Target, Nif11 family protein (bacterial; possibly one domain of it): MSQVEIERFLGRCITDADFRVRAATSLDSACYGEGFTLSNEEKSFLRQVDYSQFRSLAEALDDSIRRR
Starting antibody Fv, heavy-chain and light-chain variable domains: VH: QVQLVQSGAEVKKPGASVKVSCKASGYTLDNYGISWVRQAPGQGLEWMGWINYISGDTSYNQKLQGRVTMTTDTSTSTAYMELRSLRSDDTAVYYCARVNLGLLGLIDYWGQGTLVTVSS VL: DIVMTQSPDSLAVSLGERATINCKSSQSHEGYLLQLLSHTWYQQKPGQPPKLLIYWGLLRASGVPDRFSGSGSGTDFTLTISSLQAEDVAVYYCQSFSNSRYTFGQGTKLEIK

Computed backbone of the complex, before any changes:
């Protein structure tokens, strides 16, 4: 599977809080609903991820864009 | 509290092998691995390899492939690194460090280090 | 096979002043985000193991003072200490994780001027 799909998936985790919840609940359901085509190996890796940490990253990126 | 406690210092002769242990405590192993990193005196950090506790899969630094073996014993929460055919330039402090798979392979906690001295 | 190059090799900064350490990756990941998420900074004080400072390019680890910050663009990453303290004397390492492999920069020694 291409790194483009992984990049797009991770980008959605950062930008979309509802997607983070869906991915944490069921990776397969989140991928199907958004049309992500990921290999079994990539899915196995992503099932291990702590999706709650993407909130911290989203806030850090927001701060760098927004005036402090 | 997460702790990684390593076995004690070792003195070896060239051609011998060394096996360093790393006992993990304060967490469950089921989303983690152990990375091994060494540091020669006065030098920087050199990654040696890592092992996934659950799958047992390993990834080794190509420069060390053929001389290094990493294993785990989940019943004792202990990881091992064995380096064979030792040379004097293998003298270093050997660290184990926790790989956090939930944070995309982040190495987040380090053991205290084990000095291995290779001398004639 | 990624090479991580830090600059400078050593740095002397007066107490309370800004210190800046740069790290450049030899290989660009396909996406900006994967490059950022693969990048980590460690602090190593004399006689101690390395300690996690910054992960995912931007995030401070637990217990790290807010005078430490990370930033990055493409293959270029920066660690900044906004107001240097005496306890910040250490060697700083950048590190990348890609294709199940870790690569460390050569380190930057930070001293008080």
């Amino acid at each position: 599977m291409s790194q483009v799909e992984i990049e797009r998936f991770l980008g959605r985790c950062i930008t979309d809080a509802d997607f983070r919840v869906r991915a944490a609940t069921s990776l397969d359901s989140a991928c199907y609903g958004e049309g992500f085509t990921l290999s079994n190996e990539e899915k196995s890796f992503l099932r291990q991820v702590d999706y709650s940490q993407f909130r911290s990253l989203a806030e850090a990126l927001d701060d760098s864009i927004r005036r402090r | 509290q997460v702790q990684l406690v390593q076995s004690g210092a070792e003195v070896k002769k060239p051609g011998a092998s060394v096996k360093v242990s790393c006992k993990a405590s304060g967490y469950t192993l089921d989303n983690y691995g152990i990375s091994w990193v060494r540091q020669a005196p006065g030098q920087g950090l050199e990654w040696m390899g890592w092992i996934n506790y659950i799958s047992g899969d390993t990834s080794y630094n190509q420069k060390l492939q053929g001389r290094v073996t990493m294993t785990t014993d989940t019943s004792t929460s202990t990881a091992y690194m064995e380096l064979r055919s030792l040379r004097s330039d293998d003298t270093a402090v050997y660290y184990c460090a926790r790989v956090n798979l939930g944070l995309l392979g982040l190495i987040d906690y380090w053991g205290q280090g084990t000095l291995v001295t290779v001398s004639s | 096979d990624i090479v991580m190059t830090q600059s400078p090799d050593s740095l002397a900064v007066s107490l309370g002043e800004r210190a800046t350490i740069n790290c450049k990756s030899s290989q660009s990941h396909e996406g900006y985000l994967l490059q950022l998420l693969s990048h980590t900074w460690y602090q190593q004080k004399p006689g101690q193991p390395p300690k996690l400072l910054i992960y995912w390019g931007l995030l401070r680890a637990s217990g790290v003072p807010d005078r430490f910050s990370g930033s990055g663009s493409g293959t270029d990453f920066t660690l900044t200490i906004s107001s240097l303290q005496a306890e910040d004397v250490a060697v700083y390492y950048c590190q990348s994780f890609s294709n199940s492999r870790y690569t460390f920069g050569q380190g930057t020694k930070l001293e008080i001027k």

Every structure and every verdict on binding below comes from computation; nothing has been measured. Residues are numbered sequentially along each chain shown. Each trial applies its swaps to the reference, meaning the best design so far.

The modelled site is largely helical and mixes greasy and polar surface. On the target, Gln3, Ile6, Glu7, Leu10 and Ile14 form one part, and Gln53, Phe54, Ser56, Leu57, Ala60 and Leu61 another. Phe45 and Gln48 lie nearby, with Asp50 in a loop.

In the starting design, the light-chain takes the larger share. Its first CDR loop runs along the target's Gln3 to Ile14 stretch, with the backbones of Tyr32, Leu33 and Leu34 hydrogen-bonding to Glu7. Its second loop puts Trp56, Leu58 and Leu59 against the Gln53 to Leu61 stretch. The heavy-chain adds Asn31, whose side chain hydrogen-bonds to the backbone of target Gln48, and a third loop in which Leu101 meets Gln48, Leu103 meets Gln53, Leu104 meets Phe45, and Gly102 pairs backbone to backbone with Asp50.

## Trial 1: light-chain Leu33 to Val

Leu33 sits in the first light-chain loop. Its side chain packs against the target's Leu10 and Ile14, while its backbone hydrogen-bonds to Glu7. The swap keeps the residue greasy but makes it smaller.

This swap is predicted to strengthen binding, and Val33 joins the reference. The backbone bond to Glu7 stays, and the side chain now rests on Glu7, Leu10 and Gly11. Nearby, light-chain Leu36 reaches Leu57 and Leu37 reaches Phe54, though Leu34 lets go of Leu10. The shorter side chain probably lets the loop settle better against the helix.

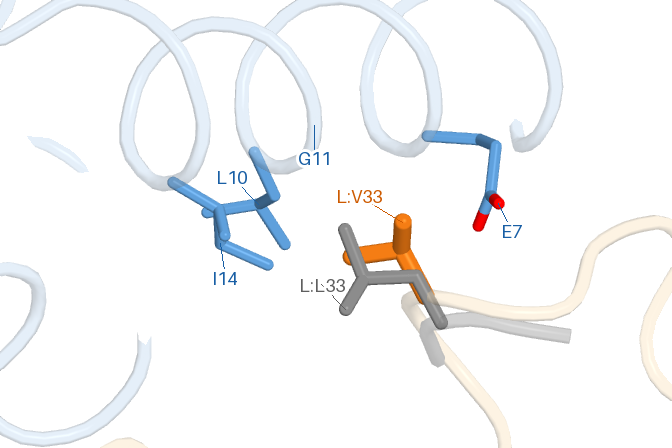
Light-chain Leu33 to Val, with the old side chain in gray, the new one in orange and the target's Glu7, Leu10, Gly11 and Ile14 in blue. Throughout, dashed lines are the polar contacts of just the one model drawn; the text goes by what most predictions agree on, which may be fewer bonds.

## Trial 2: light-chain Leu37 to Met and Leu59 to Phe

Leu37, in the first light-chain loop, packs on the target's Leu10 and Phe54. Leu59, in the second, lies against Ser56 and Leu57. Both new residues are apolar; Met is more flexible, and Phe is bulkier and aromatic.

The pair is a far poorer predicted binder, and the reference stands. The model no longer places the antibody on the site with any confidence, so there are no new contacts to interpret. The added bulk of Phe59 may be hard to fit, but the two swaps cannot be separated here.

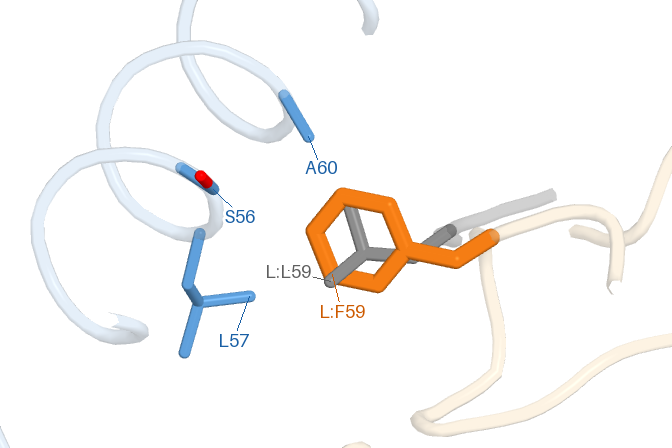
Light-chain Leu59 to Phe beside the target's Ser56, Leu57 and Ala60.

## Trial 3: light-chain Tyr55 to Trp

Tyr55 is a framework residue just before the second light-chain loop, and it hydrogen-bonds to the target's Gln53. Trp is also aromatic, but larger and without the tyrosine hydroxyl.

The modelled interface deteriorates sharply, and Tyr55 is kept. No trustworthy placement comes back for the variant. Greater size, the missing hydroxyl or both could be responsible.

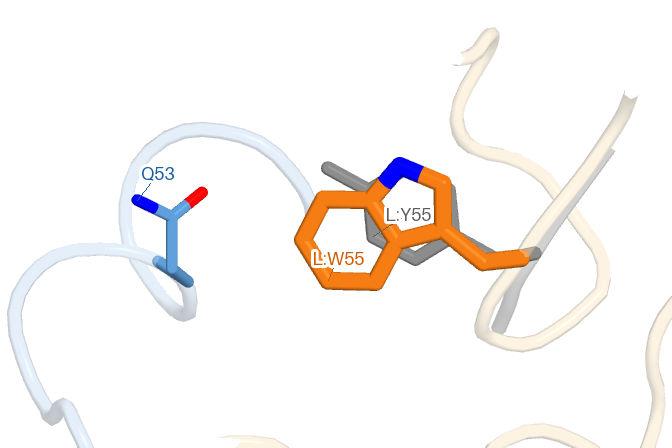
Light-chain Tyr55 to Trp beside the target's Gln53.

## Trial 4: light-chain Tyr32 to Phe and Leu59 to Phe

Tyr32 contributes a backbone hydrogen bond to the target's Glu7, which a change of side chain need not disturb. Leu59 still packs on Ser56 and Leu57. One swap removes a hydroxyl; the other adds an aromatic ring.

By the score, the double variant is plainly inferior, and neither swap is carried forward. Phe32 keeps its backbone bond, and Phe59 holds Ser56 and Leu57 while adding Ala60. Around them contacts reshuffle: heavy-chain Leu104 gains Val49 and light-chain Leu34 regains Leu10, while Val33 loses Gly11, Leu36 loses Leu57, and Leu37 trades Phe54 for Leu57. Nothing in this exchange clearly explains the loss.

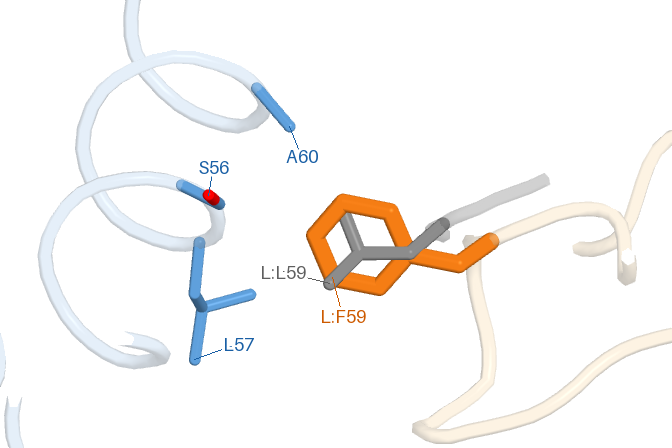
Light-chain Leu59 to Phe beside the target's Ser56, Leu57 and Ala60.

## Trial 5: light-chain Glu30 to Tyr and Leu59 to Val

Glu30, in the first light-chain loop, only grazes the target's Gln3. Leu59 packs on Ser56 and Leu57. The swaps replace an acid with a large aromatic residue and trim a greasy side chain.

The new pair is a better predicted binder, and both swaps enter the reference. Tyr30 now packs properly on Gln3, and the neighboring His29 gains a backbone hydrogen bond to the same residue. Val59 keeps the contacts Leu59 had. A broad aromatic side chain likely covers Gln3 better than a small charged one, though Val59 may share the credit.

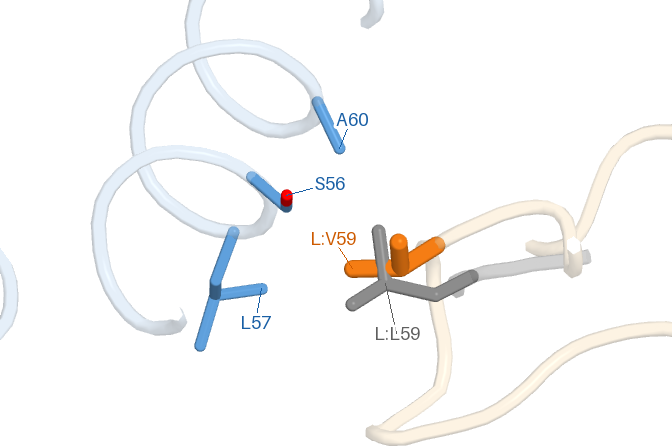
Light-chain Leu59 to Val beside the target's Ser56, Leu57 and Ala60.

## Trial 6: light-chain Gly31 to Lys and Tyr55 to Pro

Gly31 has no side chain, and its backbone hydrogen-bonds to the target's Glu7. Tyr55 now touches Gln53 and Ser56 only lightly. Lys brings length and positive charge near an acidic residue; Pro brings a rigid ring.

Predicted binding weakens greatly, and both original residues stay. The model finds no reliable position for the variant. Any attraction between Lys31 and Glu7 is evidently not enough to rescue it, and the fault could lie with either swap.

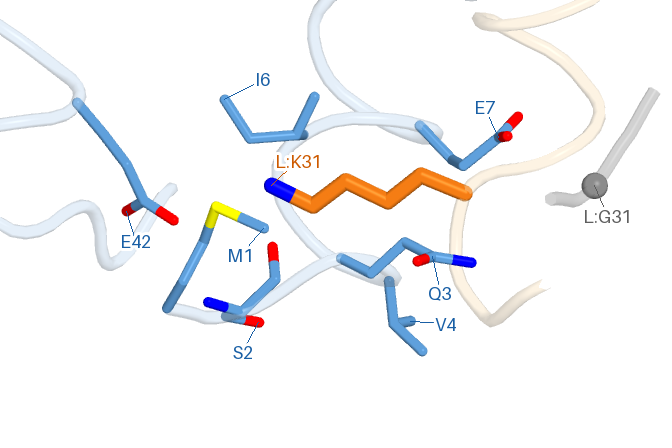
Light-chain Gly31 to Lys, laid onto the earlier design's pose, near the target's Met1, Ser2, Gln3, Val4, Ile6, Glu7 and Glu42.

## Trial 7: light-chain Gly31 to Thr and Leu34 to Val

Gly31 again offers its backbone to the target's Glu7. Leu34 does the same, and its side chain packs on Gln3, Ile6 and Glu7. Thr adds a small branched side chain at 31, while Val shortens the one at 34.

The result is far inferior by the score, leaving the reference unchanged. Once more the predicted complex is too uncertain to read contacts from. Extra bulk at 31 and lost reach at 34 are both plausible causes, and this trial does not separate them.

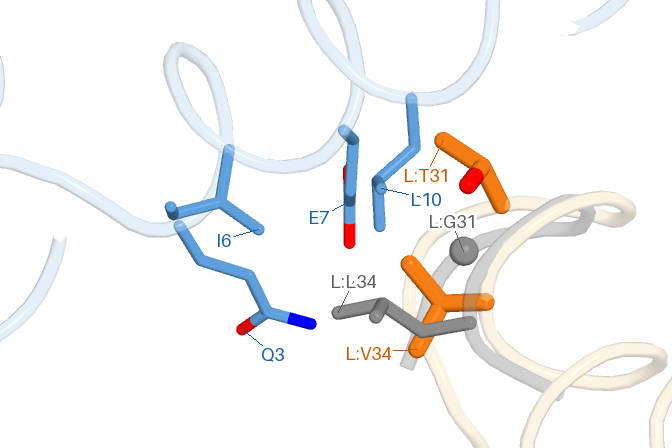
Light-chain Gly31 to Thr and Leu34 to Val near the target's Gln3, Ile6, Glu7 and Leu10.

## Trial 8: heavy-chain Leu104 to Met and light-chain Tyr32 to Phe

Heavy-chain Leu104, in the third loop, packs on the target's Phe45. Light-chain Tyr32 by now makes only faint contact with Glu7 and Leu61. Met is longer and more flexible than Leu; Phe is Tyr without its hydroxyl.

With both swaps, the modelled interface improves, and the reference takes on Met104 and Phe32. Met104 reaches Leu10, Phe45, Val49 and Phe54, whereas Phe32 touches no more than Tyr32 did. The contacts point to a long, flexible greasy side chain suiting this apolar patch, but a contribution from Phe32 cannot be excluded.

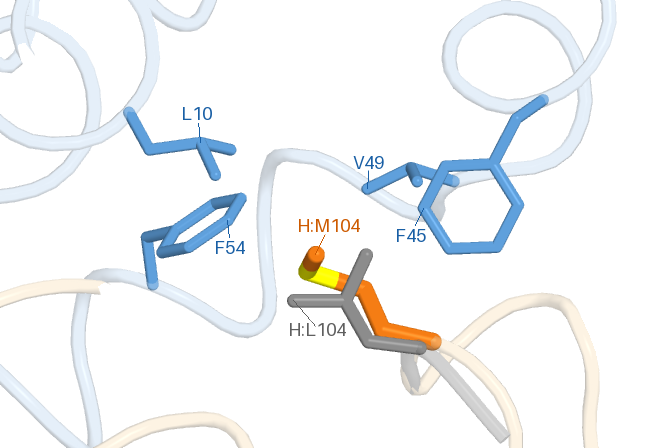
Heavy-chain Leu104 to Met among the target's Leu10, Phe45, Val49 and Phe54.

## Trial 9: heavy-chain Leu101 to Phe and Gly105 to Leu

Leu101 packs on the target's Gln48, and Gly105 makes no steady contact. Both swaps enlarge apolar surface in the third heavy-chain loop.

The variant is predicted to bind about as well as the reference, so neither swap is adopted. Phe101 still covers Gln48, and Leu105 picks up Phe45, but Met104 loses Val49. The gain and the loss may roughly offset each other.

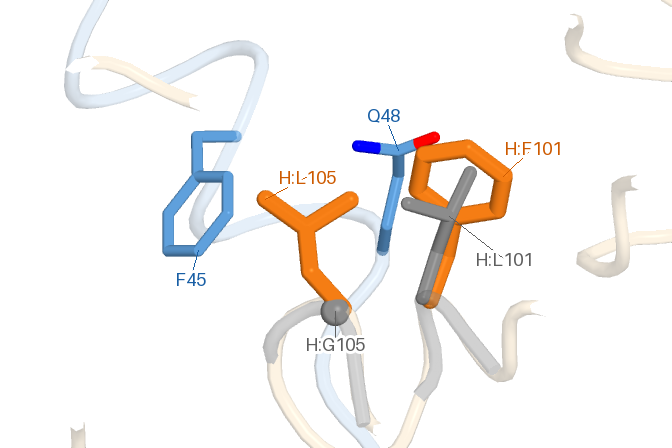
Heavy-chain Leu101 to Phe and Gly105 to Leu near the target's Phe45 and Gln48.

## Trial 10: heavy-chain Gly105 to Leu

Here the swap at 105 is made alone. Gly105 has no steady contact with the target, and Leu offers a greasy side chain at the edge of the loop.

Predicted binding is essentially unchanged, and Gly105 remains. Leu105 does pack on Phe45, yet that brings no visible benefit. Met104 already covers this phenylalanine, so the added contact may be largely redundant.

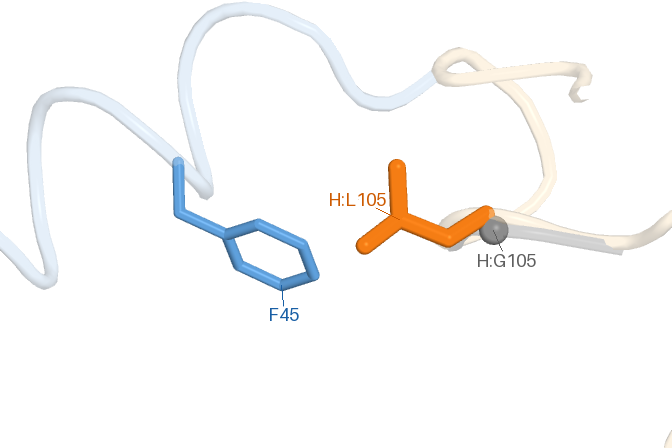
Heavy-chain Gly105 to Leu beside the target's Phe45.

## Trial 11: heavy-chain Leu101 to Phe and light-chain Ser98 to Glu

Leu101 packs on the target's Gln48. Ser98, in the third light-chain loop, has no steady contact with the target, and the swap there introduces a negative charge.

This combination is a far poorer predicted binder and is dropped. Phe101 now only skims Gln48, and Glu98 remains without a steady contact. Met104 loses Leu10 and Val49, light-chain Val33 loses Ile14, and Leu34 gains Leu10. The contacts show a looser heavy-chain loop but not which swap loosens it.

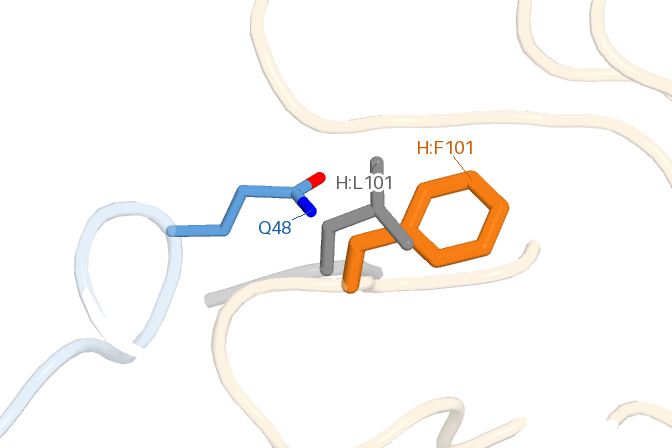
Heavy-chain Leu101 to Phe beside the target's Gln48.

## Trial 12: light-chain Tyr55 to Leu

Tyr55 brushes the target's Gln53 and Ser56. Leu is apolar like much of the site, but has neither the aromatic ring nor the hydroxyl.

The modelled interface deteriorates badly, and Tyr55 stays. The variant has no dependable placement. So light a contact hardly accounts for so large a loss; Tyr55 may matter more for supporting the neighboring loop.

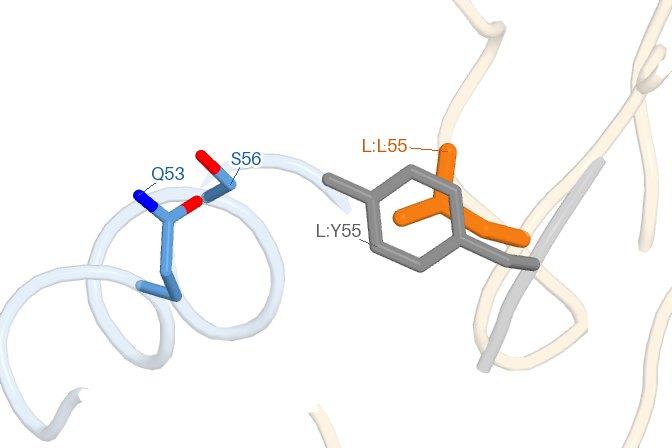
Light-chain Tyr55 to Leu, laid onto the earlier design's pose, near the target's Gln53 and Ser56.

## Trial 13: light-chain Tyr30 to Glu and Val33 to Leu

Both swaps restore residues from the starting design. Tyr30 packs on the target's Gln3; Val33 packs on Leu10 and Ile14 and hydrogen-bonds to Glu7 through its backbone.

The double reversal is predicted to weaken binding by a large margin, so Tyr30 and Val33 are retained. Glu30 merely grazes Gln3. Leu33 keeps its backbone bond and adds packing on Glu7, but Gly31 loses its own bond to Glu7 and Met104 loses Leu10. Phe32 gains a backbone bond to Glu7, and Leu34 exchanges Gln3 for Leu10. The weaker cover over Gln3 is one likely cause, with the bulkier residue at 33 another.

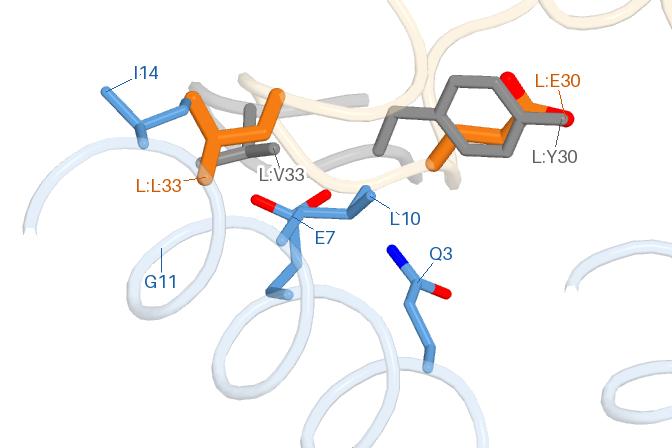
Light-chain Tyr30 to Glu and Val33 to Leu near the target's Gln3, Glu7, Leu10, Gly11 and Ile14.

## Trial 14: light-chain Gly31 to Leu

Gly31 is changed on its own, its backbone still bonded to the target's Glu7. Leu places a sizeable greasy side chain where there was none.

By the score the variant is far inferior, and Gly31 is kept. The predicted complex loses its definition. With no other swap involved, the likeliest reading is that there is little room for a large side chain here.

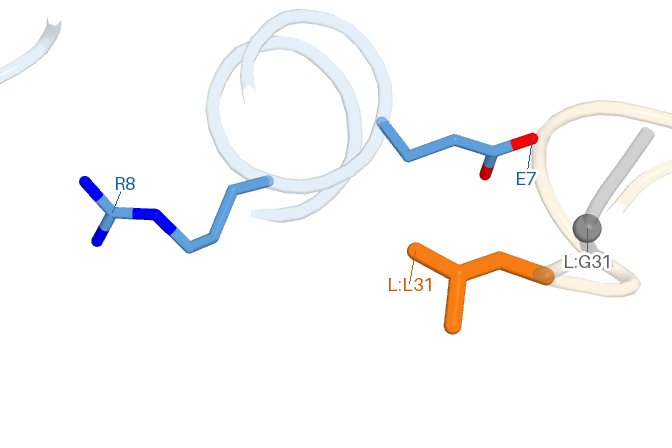
Light-chain Gly31 to Leu, laid onto the earlier design's pose, near the target's Glu7 and Arg8.

## Trial 15: heavy-chain Leu101 to Phe and light-chain Phe97 to Tyr

Leu101 packs on the target's Gln48, while light-chain Phe97 has no steady contact with the target. The second swap simply adds a hydroxyl.

Together they make a far poorer predicted binder, and the reference holds. Phe101 slips to a glancing contact with Gln48, and Tyr97 still makes none that lasts. That small change at the interface does not explain a loss of this size.

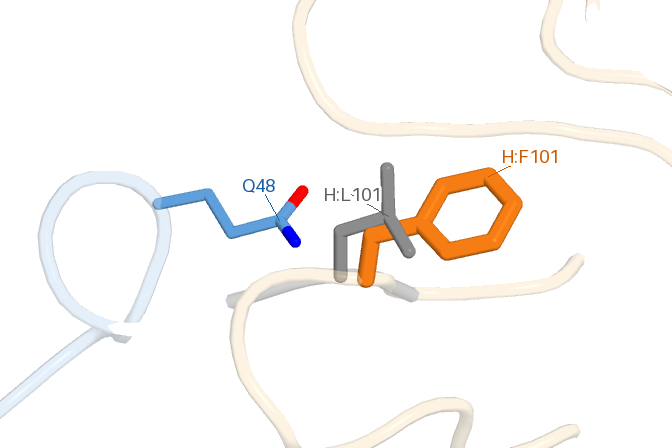
Heavy-chain Leu101 to Phe beside the target's Gln48.

## Trial 16: light-chain Tyr30 to Gly and Gly31 to Ser

Tyr30 packs on the target's Gln3, and the backbone of Gly31 bonds to Glu7. The swaps strip the side chain from 30 and place a small polar one at 31.

Predicted binding is plainly weaker, and both swaps are set aside. Gly30 has no steady contact. Ser31 still hydrogen-bonds to Glu7, but the backbone bonds from His29 to Gln3 and from Val33 to Glu7 disappear, as does Met104's packing on Val49. Losing the aromatic cover over Gln3 probably contributes.

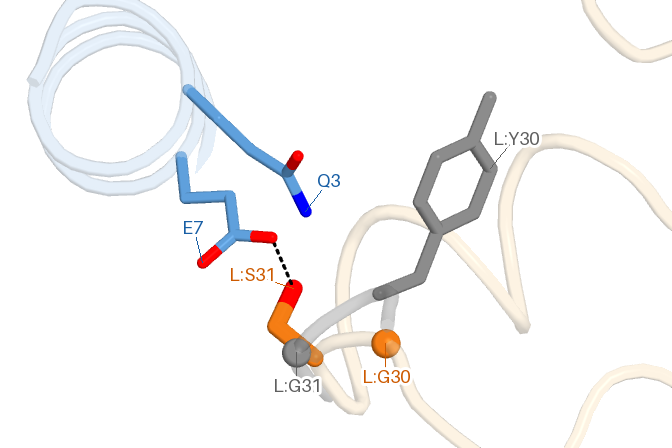
Light-chain Tyr30 to Gly and Gly31 to Ser near the target's Gln3 and Glu7.

## Trial 17: light-chain Leu34 to Lys and Val59 to Leu

Leu34 packs on the target's Gln3 and Glu7 and bonds to Glu7 through its backbone. Val59 packs on Ser56 and Leu57. Lys adds a positive charge at 34, and Leu restores the starting residue at 59.

The modelled interface is much worse, and neither swap is taken up. Lys34 keeps the backbone bond but loses its side-chain packing, Leu59 matches Val59's contacts, and His29 drops its bond to Gln3. The lost greasy packing at 34 is the likelier cause, though the swap at 59 is not ruled out.

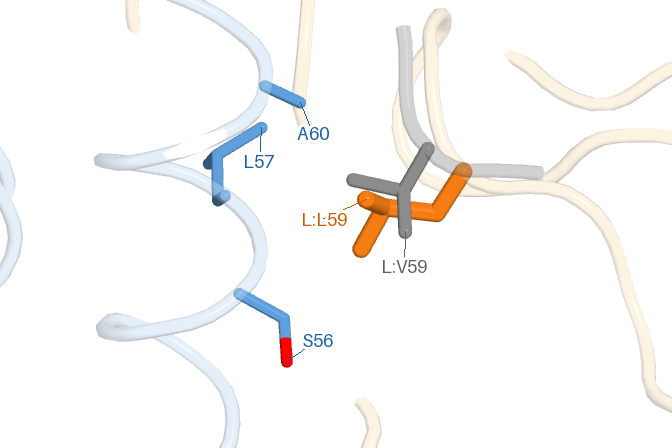
Light-chain Val59 to Leu beside the target's Ser56, Leu57 and Ala60.

## The best design and what this target wants

The best design is the reference set in trial 8. It carries heavy-chain Leu104 to Met and light-chain Glu30 to Tyr, Tyr32 to Phe, Leu33 to Val and Leu59 to Val, and is predicted to bind far better than the start.

Best design, heavy-chain and light-chain variable domains: VH: QVQLVQSGAEVKKPGASVKVSCKASGYTLDNYGISWVRQAPGQGLEWMGWINYISGDTSYNQKLQGRVTMTTDTSTSTAYMELRSLRSDDTAVYYCARVNLGLMGLIDYWGQGTLVTVSS VL: DIVMTQSPDSLAVSLGERATINCKSSQSHYGFVLQLLSHTWYQQKPGQPPKLLIYWGLVRASGVPDRFSGSGSGTDFTLTISSLQAEDVAVYYCQSFSNSRYTFGQGTKLEIK

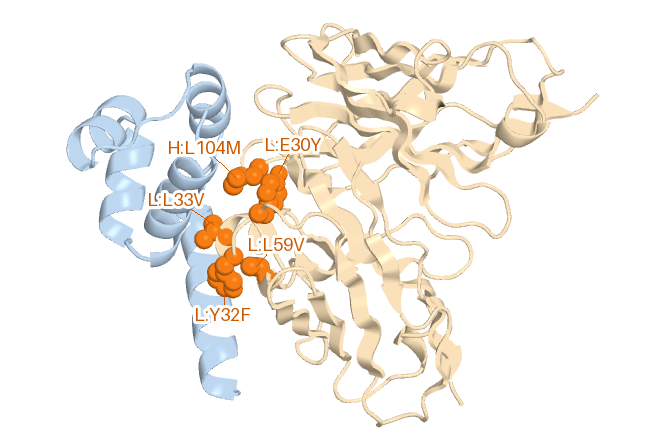
The whole final complex, with the target in pale blue, the binder in pale orange and the side chains that differ from the start as orange spheres.

The predictions favor a light-chain first loop that lies close along the target's Gln3 to Ile14 stretch. Position 31 should stay glycine: Leu alone is very damaging, and Lys, Thr and Ser all appear in losing combinations. Position 33 favors compact Val over Leu, a preference trial 1 isolates. At 30, Tyr over the target's Gln3 looks better than Glu or Gly, although it was never tested alone. At 34, keep the greasy Leu; Val and Lys both fail, each alongside another swap.

Against the target's Gln53 to Leu61 stretch, Trp56 and Leu58 supply broad apolar contact and were never varied. Val at 59 accompanies a gain, while Phe there appears only in losing pairs. Tyr55 deserves protection, since Trp and Leu each fail alone, however slight its contact may look.

On the heavy-chain, a long, flexible greasy residue at 104 suits the patch formed by the target's Leu10, Phe45, Val49 and Phe54. Filling position 105 adds contact but no predicted benefit. Leu101 is best left alone: Phe is tolerated in one pairing and accompanies large losses in two others. Swaps at light-chain 97 and 98 also belong to those losing pairs, so residues away from the target are not automatically safe to change.

One opening remains untested. Light-chain Arg60 sits near the target's Arg67, and like charges repel, so a neutral or acidic residue there is a reasonable next trial.